Reading a nanobody's interface with a Rudanella LytTR-type protein

The target, an HTH LytTR-type domain-containing protein from Rudanella (possibly just one domain of it): MLCSSPLQKPMLAGKDQSAYLRIPGYKNRLTVDQIVWVQGDGNYCRIHLVNGRQIMISQTLKVMEGILPQLTRIHKSSMVNPGHVQDIHTLPGHHTGSVRLTGGVELSVARRRLDGVMALFRQPQMA

The starting binder, a 113-residue nanobody: EVQLVESGGGVVQPGGSLRLSCVASRIDYSLSLMAWYRQTPGNQRDWLATIISGDETVYADSVKGRFTVSRDNAKNTVYLQMNSLRPEDTALYYCRDGYLGYWGQGTLVTVSS

The site spans the target's helical residues Val32 to Gln34, Pro82 to His84, Leu120 and Phe121, a strand carrying Gln86, and loop residues including Gln17, Val50 and Thr102. At the start, the binder's CDR1 lies against target Gln17, Asp33, Gly83 and His84, its CDR2 against Asp33, Gln34 and Thr102, and its CDR3 against Asp16, Gln17, Pro82, Leu120 and Phe121. Framework residues also reach the target, around Val85, Gln86 and Phe121.

Nothing here is measured in a lab: every structure and every effect is a computer prediction. Residues are numbered sequentially along each chain, with no antibody numbering scheme. Mutations are always in the binder, and each mutant is compared with the working design, the best one so far.

With S30N+V58F+G101L, the modelled interaction gets stronger. In CDR1, Ser30 hydrogen-bonds to target Gln17 through its backbone, whereas Asn30 bonds to target Ser18. In CDR2, Phe58 keeps the valine's contact with target Thr102 and extends to Val50. In CDR3, Leu101 rests on target Pro82 and Leu120, where glycine made no lasting contact. Covering more nonpolar surface is a plausible source of the gain, though no single mutation can be credited. All three enter the working design.

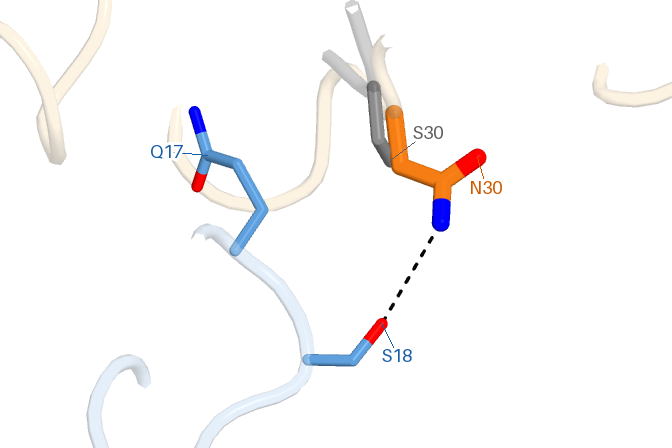
S30N beside target Gln17 and Ser18, with the old side chain in gray, the new one in orange and target residues in blue. Throughout, dashed lines are the polar contacts of just the one model drawn; the discussion ignores those that don't recur across predictions.

G98R+Y102T comes out far behind in the prediction. In CDR3, Gly98 only grazes target Asn81 and Gly83, and Tyr102 lies against target Gln125. The mutant cannot be placed reliably, so its contacts are unknown. Arginine may not fit where glycine sat, but the loss of the tyrosine ring could also matter.

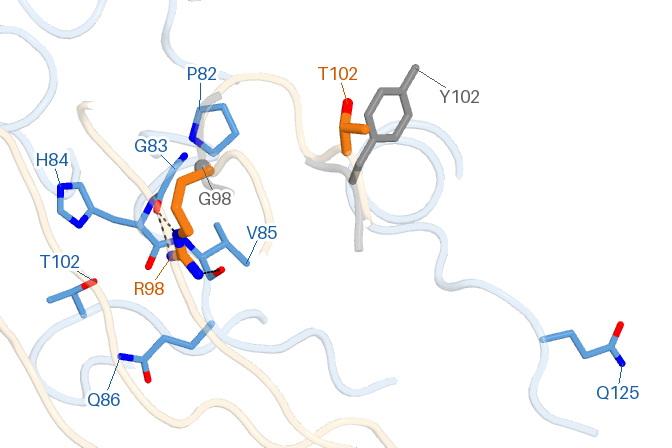
G98R+Y102T with target Pro82 to Gln86, Thr102 and Gln125.

For Y99R alone, predicted affinity decreases. Tyr99 in CDR3 hydrogen-bonds to target Asp16 and sits against Asp16, Gln17 and Gln70. Arginine might seem a natural partner for the aspartate, but it touches only Gly14 and Gln17. The binder shifts, and its Tyr29 and Ser32 lose hydrogen bonds to Gln17, suggesting that the ring helps hold neighbouring CDR1 in place.

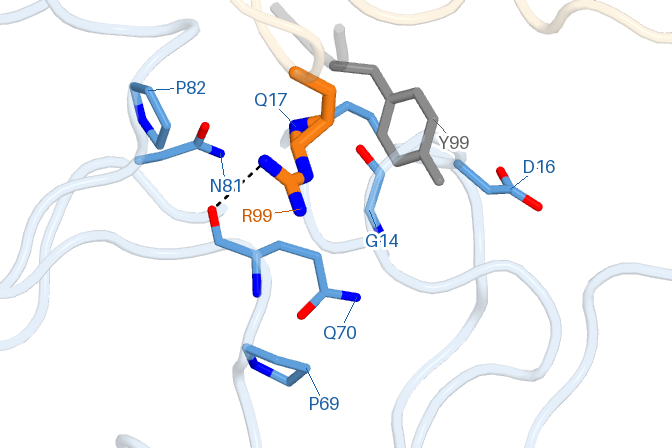
Y99R among target Gly14, Asp16, Gln17 and Gln70.

S32A+F58Y+Y99R is expected to hurt badly. Binder Ser32 hydrogen-bonds to both the backbone and side chain of target Gln17; alanine lacks the hydroxyl and merely brushes target Ser18 and Asp33. Tyr58 keeps the phenylalanine's contacts, while Arg99 finds no stable partner and the binder moves again. The drop exceeds that of Y99R alone, perhaps because the hold on Gln17 is weakened from two sides.

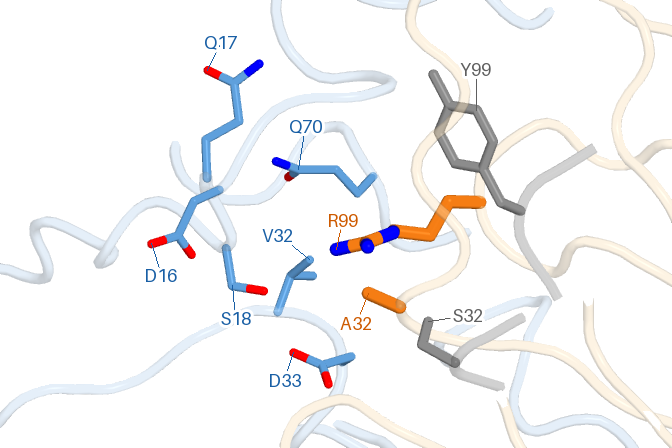
Y99R and S32A near target Asp16, Gln17, Ser18 and Asp33.

The predicted effect of F58H+Y99R is strongly negative. His58 still meets target Val50 but loses Thr102, and Arg99 gives up the tyrosine's contacts for a glancing touch on target Leu12. Once more the binder slips and CDR1 loses bonds to Gln17. Since this too is worse than Y99R alone, the smaller, more polar ring at 58 probably adds a cost.

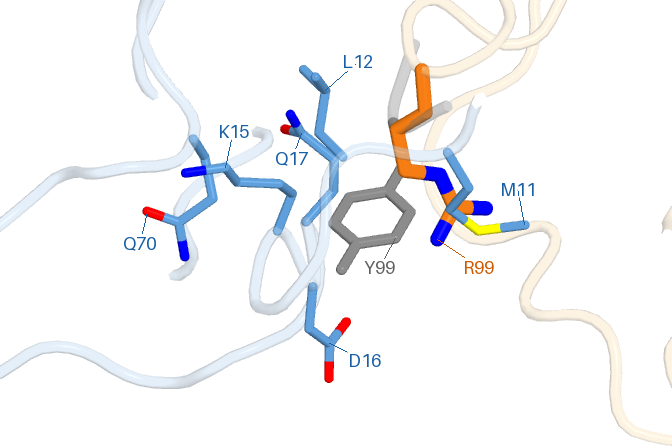
Y99R with target Leu12, Asp16, Gln17 and Gln70.

With I52W+Y99H+Y102Q, the modelled interaction gets much weaker. Ile52 in CDR2 sits against target Asp33 and Val50, and the two tyrosines contact the Asp16 region and Gln125. No dependable complex emerges for the mutant. Tryptophan could crowd the isoleucine's space, but both tyrosines go at the same time, so the cause is unresolved.

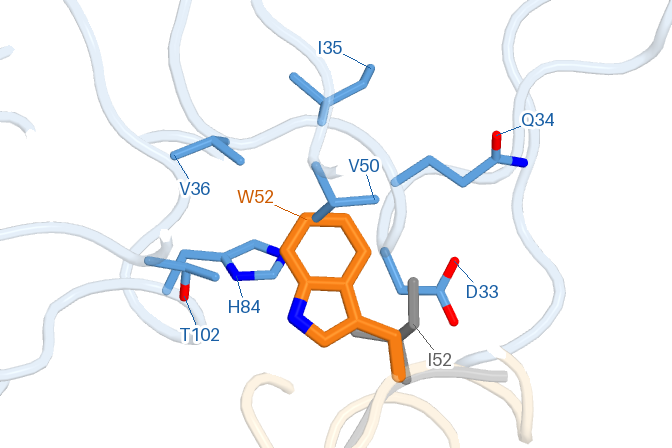
I52W, laid onto the working design's pose, among target Asp33, Gln34, Val50 and His84.

L101V falls behind in the prediction. Leu101 spans target Pro82 and Leu120, whereas the shorter valine reaches only Leu120. Binder Tyr99 also loses its hold on target Asp16, and a few new contacts elsewhere do not compensate. Leucine's extra reach toward the proline appears to be useful.

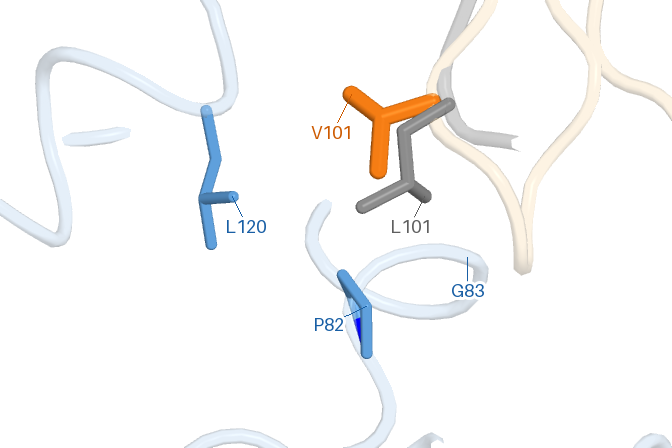
L101V next to target Pro82, Gly83 and Leu120.

Predicted affinity increases with E56I. The contacts do not explain why: Glu56 in CDR2 hardly meets target Val50, and isoleucine makes no persistent contact at all. Elsewhere, binder Ser32 gains a hydrogen bond to target Asp33, while Tyr99 loses its bond to Asp16, which therefore seems dispensable. Ile56 joins the working design.

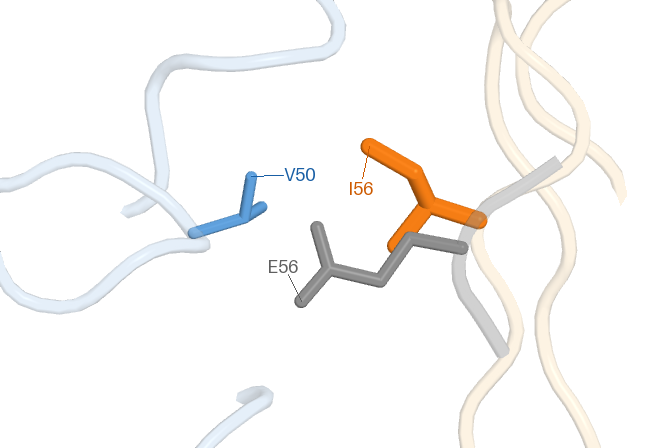
E56I near target Val50.

S53A+R96L+D97Y is expected to hurt a great deal. Ser53 in CDR2 hydrogen-bonds to target Asp33 through both side chain and backbone. In CDR3, Arg96 bonds to the backbone of target Leu120 and lies on Phe121, while Asp97 just skims Gln17. The mutant's position is too uncertain to read. Alanine and leucine cannot make those side-chain hydrogen bonds, so two anchors may be lost together, and the bulky Tyr97 could contribute.

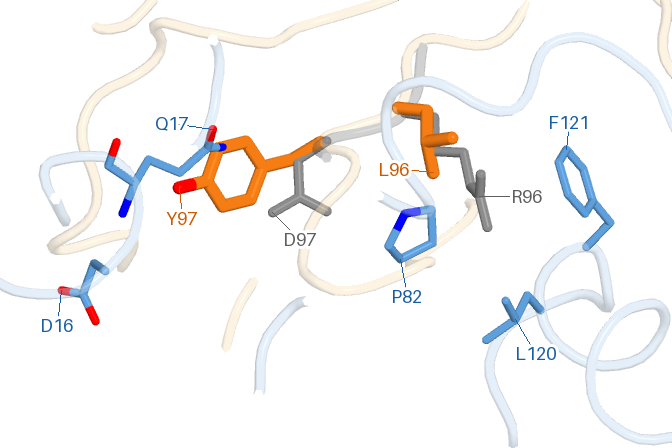
R96L and D97Y, laid onto the working design's pose, with target Gln17, Pro82, Leu120 and Phe121.

For N30M+I52R+Y99D, predicted affinity decreases sharply, and no reliable binding position is found. The mutations remove the amide of Asn30, which bonds to target Ser18, the isoleucine against target Asp33 and Val50, and the ring against Asp16, Gln17 and Gln70. Asp99 would bring a negative charge near target Asp16, one of several possible causes.

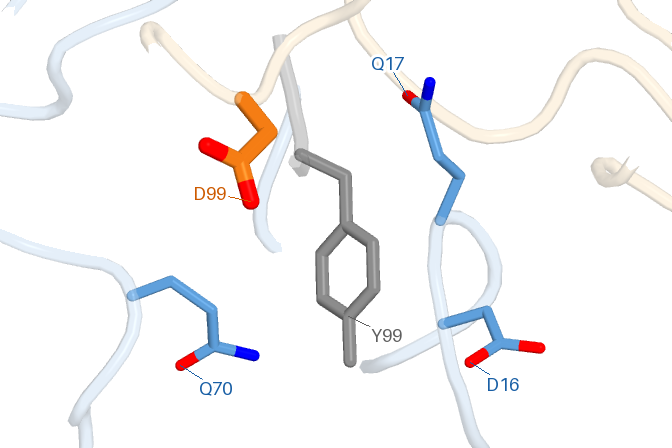
Y99D, laid onto the working design's pose, beside target Asp16, Gln17 and Gln70.

Y29L+I52Y also lands far behind in the prediction, with no trustworthy arrangement of the two chains. Leucine replaces the CDR1 ring that leans on target Gln17, and tyrosine replaces the compact isoleucine against Asp33 and Val50. A bulky residue at 52 again accompanies a large loss, although Y29L may share the responsibility.

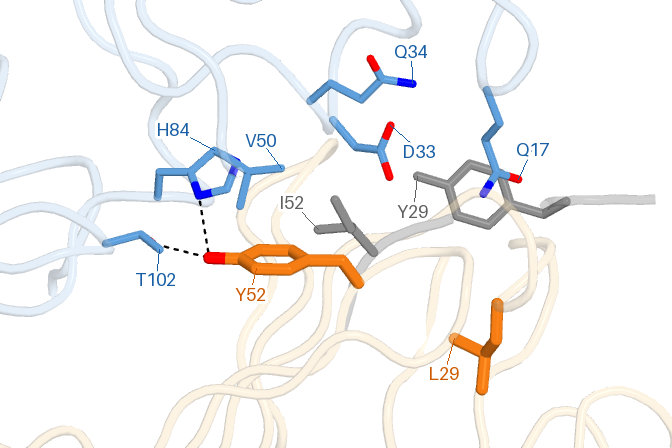
I52Y and Y29L with target Gln17, Asp33, Gln34 and Val50.

The predicted effect of S32V+L33F is positive. Binder Val32 stays against target Gln17 but gives up the serine's hydrogen bond to Asp33. Phe33 keeps the leucine's contacts with target Asp33, Gly83 and His84 and adds Asn81, though the backbone bond to Gln17 goes. Binder Tyr99 leaves Asp16 and Gln70 to settle on target Val32 and bond to the backbone of Asp33. Fuller packing at the centre of the site seems to outweigh the lost bonds, and both mutations are kept.

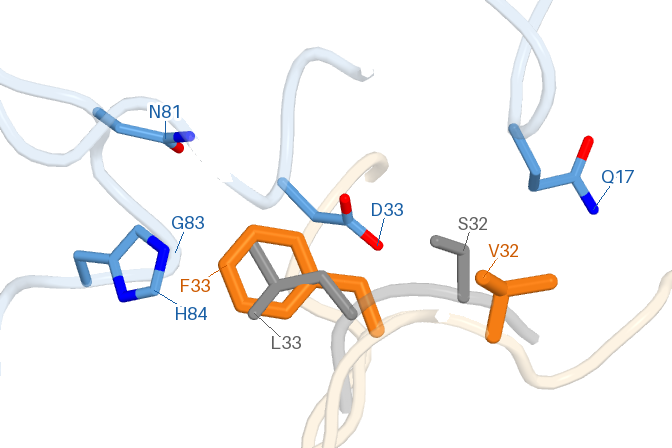
L33F and S32V against target Gln17, Asp33, Asn81, Gly83 and His84.

F58Y leaves predicted affinity essentially unchanged. The ring stays on target Thr102, and packing against Val50 gives way to a hydrogen bond with its backbone. Binder Ile52 loses touch with target Gln34, and Arg45 with Gln123. Either ring appears to suit this spot, and the working design keeps Phe58.

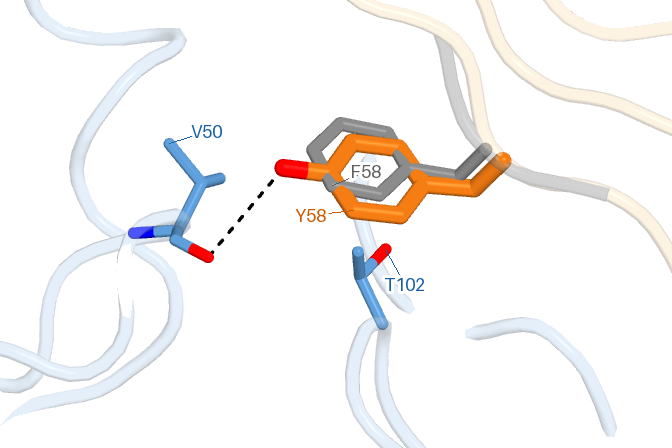
F58Y with target Val50 and Thr102.

With N30S+I52P, the modelled interaction gets far weaker and the binder shifts. Asn30, whose backbone now bonds to target Gln17, becomes a serine with no regular contact. Ile52 touches target Asp33, Gln34 and Val50, but proline retains only Asp33, and binder Tyr99 loses its bond to that residue's backbone. Proline probably fills the space poorly and may distort CDR2, though its effect is not separated from that of N30S.

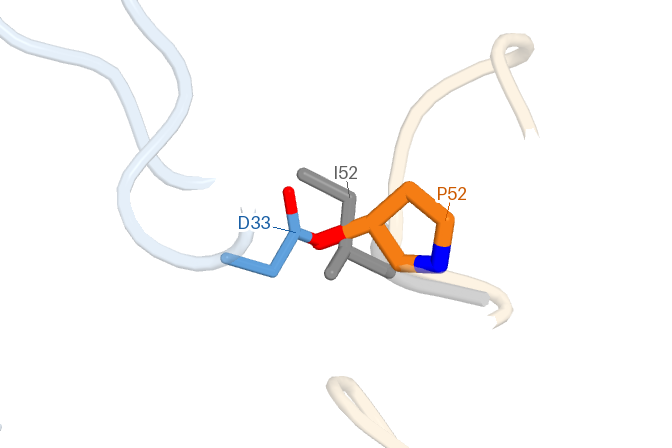
I52P beside target Asp33, with the earlier binder laid onto the new pose.

F58T+L101G is expected to hurt. Thr58 scarcely reaches target Val50 and Thr102, both covered by the phenylalanine, and Gly101 abandons the leucine's contact with target Pro82. This roughly undoes the two hydrophobic additions of the first mutant, supporting their joint value without showing which matters more.

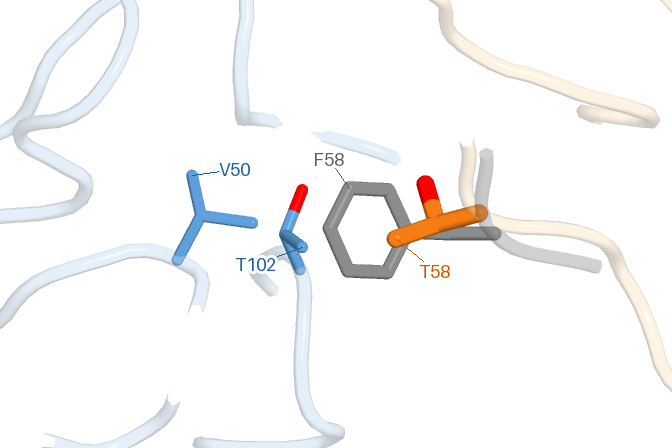
F58T near target Val50 and Thr102.

The predicted effect of I52R+Y102M is heavily negative, and the mutant has no well-defined placement. Binder Tyr102 no longer has a steady target contact, whereas Ile52 is nestled against target Asp33, Gln34 and Val50. Arg52 is thus the likelier cause: despite the nearby aspartate, a long charged chain may not fit there.

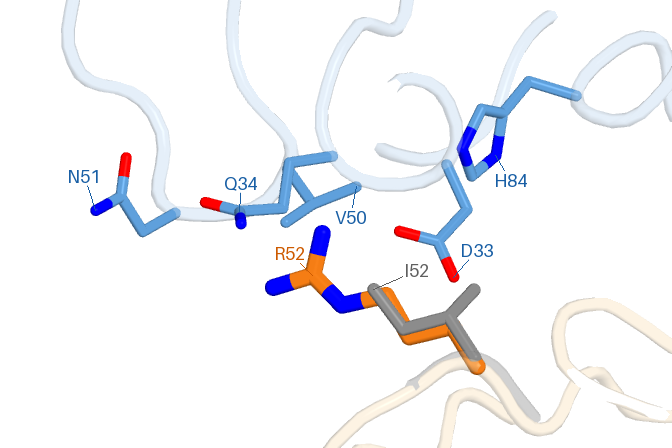
I52R, laid onto the working design's pose, among target Asp33, Gln34, Val50 and His84.

With G98I alone, predicted affinity decreases steeply. Isoleucine presses on target Pro82 and Gly83, where glycine only grazed Asn81 and Gly83, and binder Ile52 loses target Gln34. Added contact brings no benefit here. As the earlier arginine mutant also suggests, CDR3 may need glycine's small size or backbone freedom at this point.

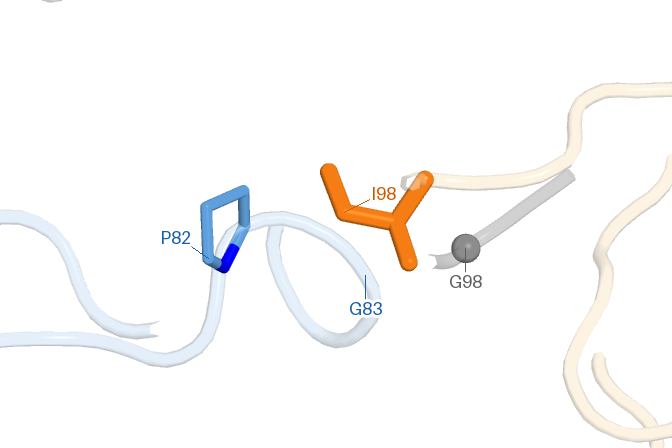
G98I against target Pro82 and Gly83.

I52T+F58Y+R96F comes out far behind in the prediction. Thr52 keeps target Asp33 but loses Gln34 and Val50. Phe96 forfeits the arginine's bond to the target Leu120 backbone and its contact with Phe121, only brushing Gly83. Tyr58 rests on target Val50, Thr102 and Gly103. Because F58Y alone is neutral, the loss probably comes from position 52, position 96 or both.

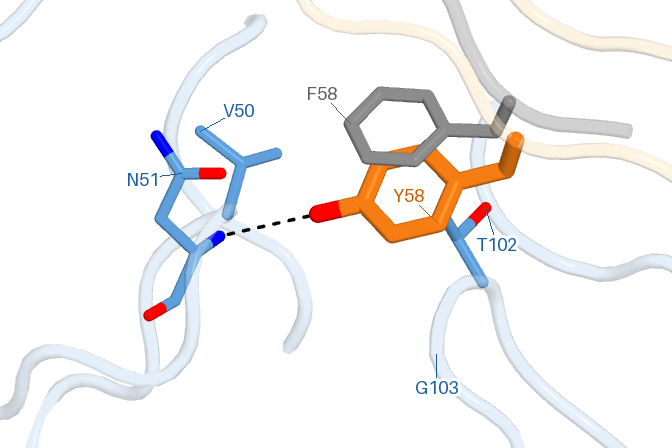
F58Y with target Val50, Asn51, Thr102 and Gly103.

The best design overall carries S30N+S32V+L33F+E56I+V58F+G101L. It comes out far ahead of the start in the prediction, and its interface is modelled with confidence.

Its sequence: EVQLVESGGGVVQPGGSLRLSCVASRIDYNLVFMAWYRQTPGNQRDWLATIISGDITFYADSVKGRFTVSRDNAKNTVYLQMNSLRPEDTALYYCRDGYLLYWGQGTLVTVSS

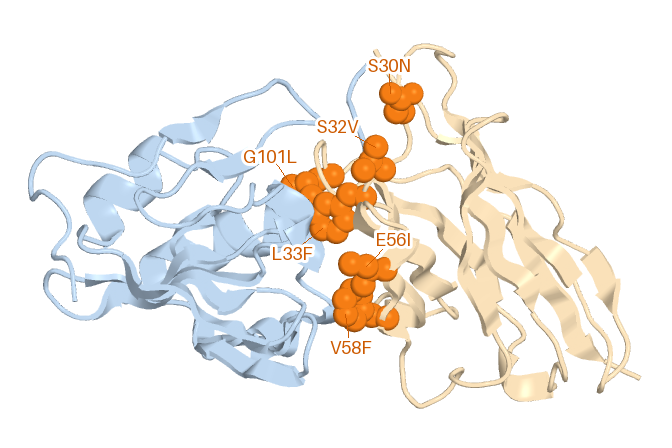
The whole final complex, with the target in pale blue, the binder in pale orange and side chains that differ from the start as orange spheres.

For this target, the predictions favor hydrophobic and aromatic side chains of matched size around a few hydrogen-bonding anchors. In the binder, that means Phe33 over target Asn81, Gly83 and His84, with Val32 beside it, Phe or Tyr at 58 over Val50 and Thr102, and Leu101 reaching Pro82. Tyr99 lies across target Gln17, Val32 and Asp33, while Tyr29 and Asn30 also hold Gln17. Ile56 is favored for reasons the contacts leave open.

The likely polar anchors are binder Ser53, bonded to target Thr31 and Asp33, and Arg96, bonded to the Leu120 backbone, though neither is tested alone. Framework Tyr37, Arg45, Trp47 and Trp103 complete the interface and are never varied.

The predictions argue against bulk at binder position 98, arginine at 99 and shortening Leu101. They also favor keeping Ile52, since every mutant that replaces it fares far worse, although each carries other mutations too. A new contact or a seemingly complementary charge is no guarantee of a predicted gain at this site.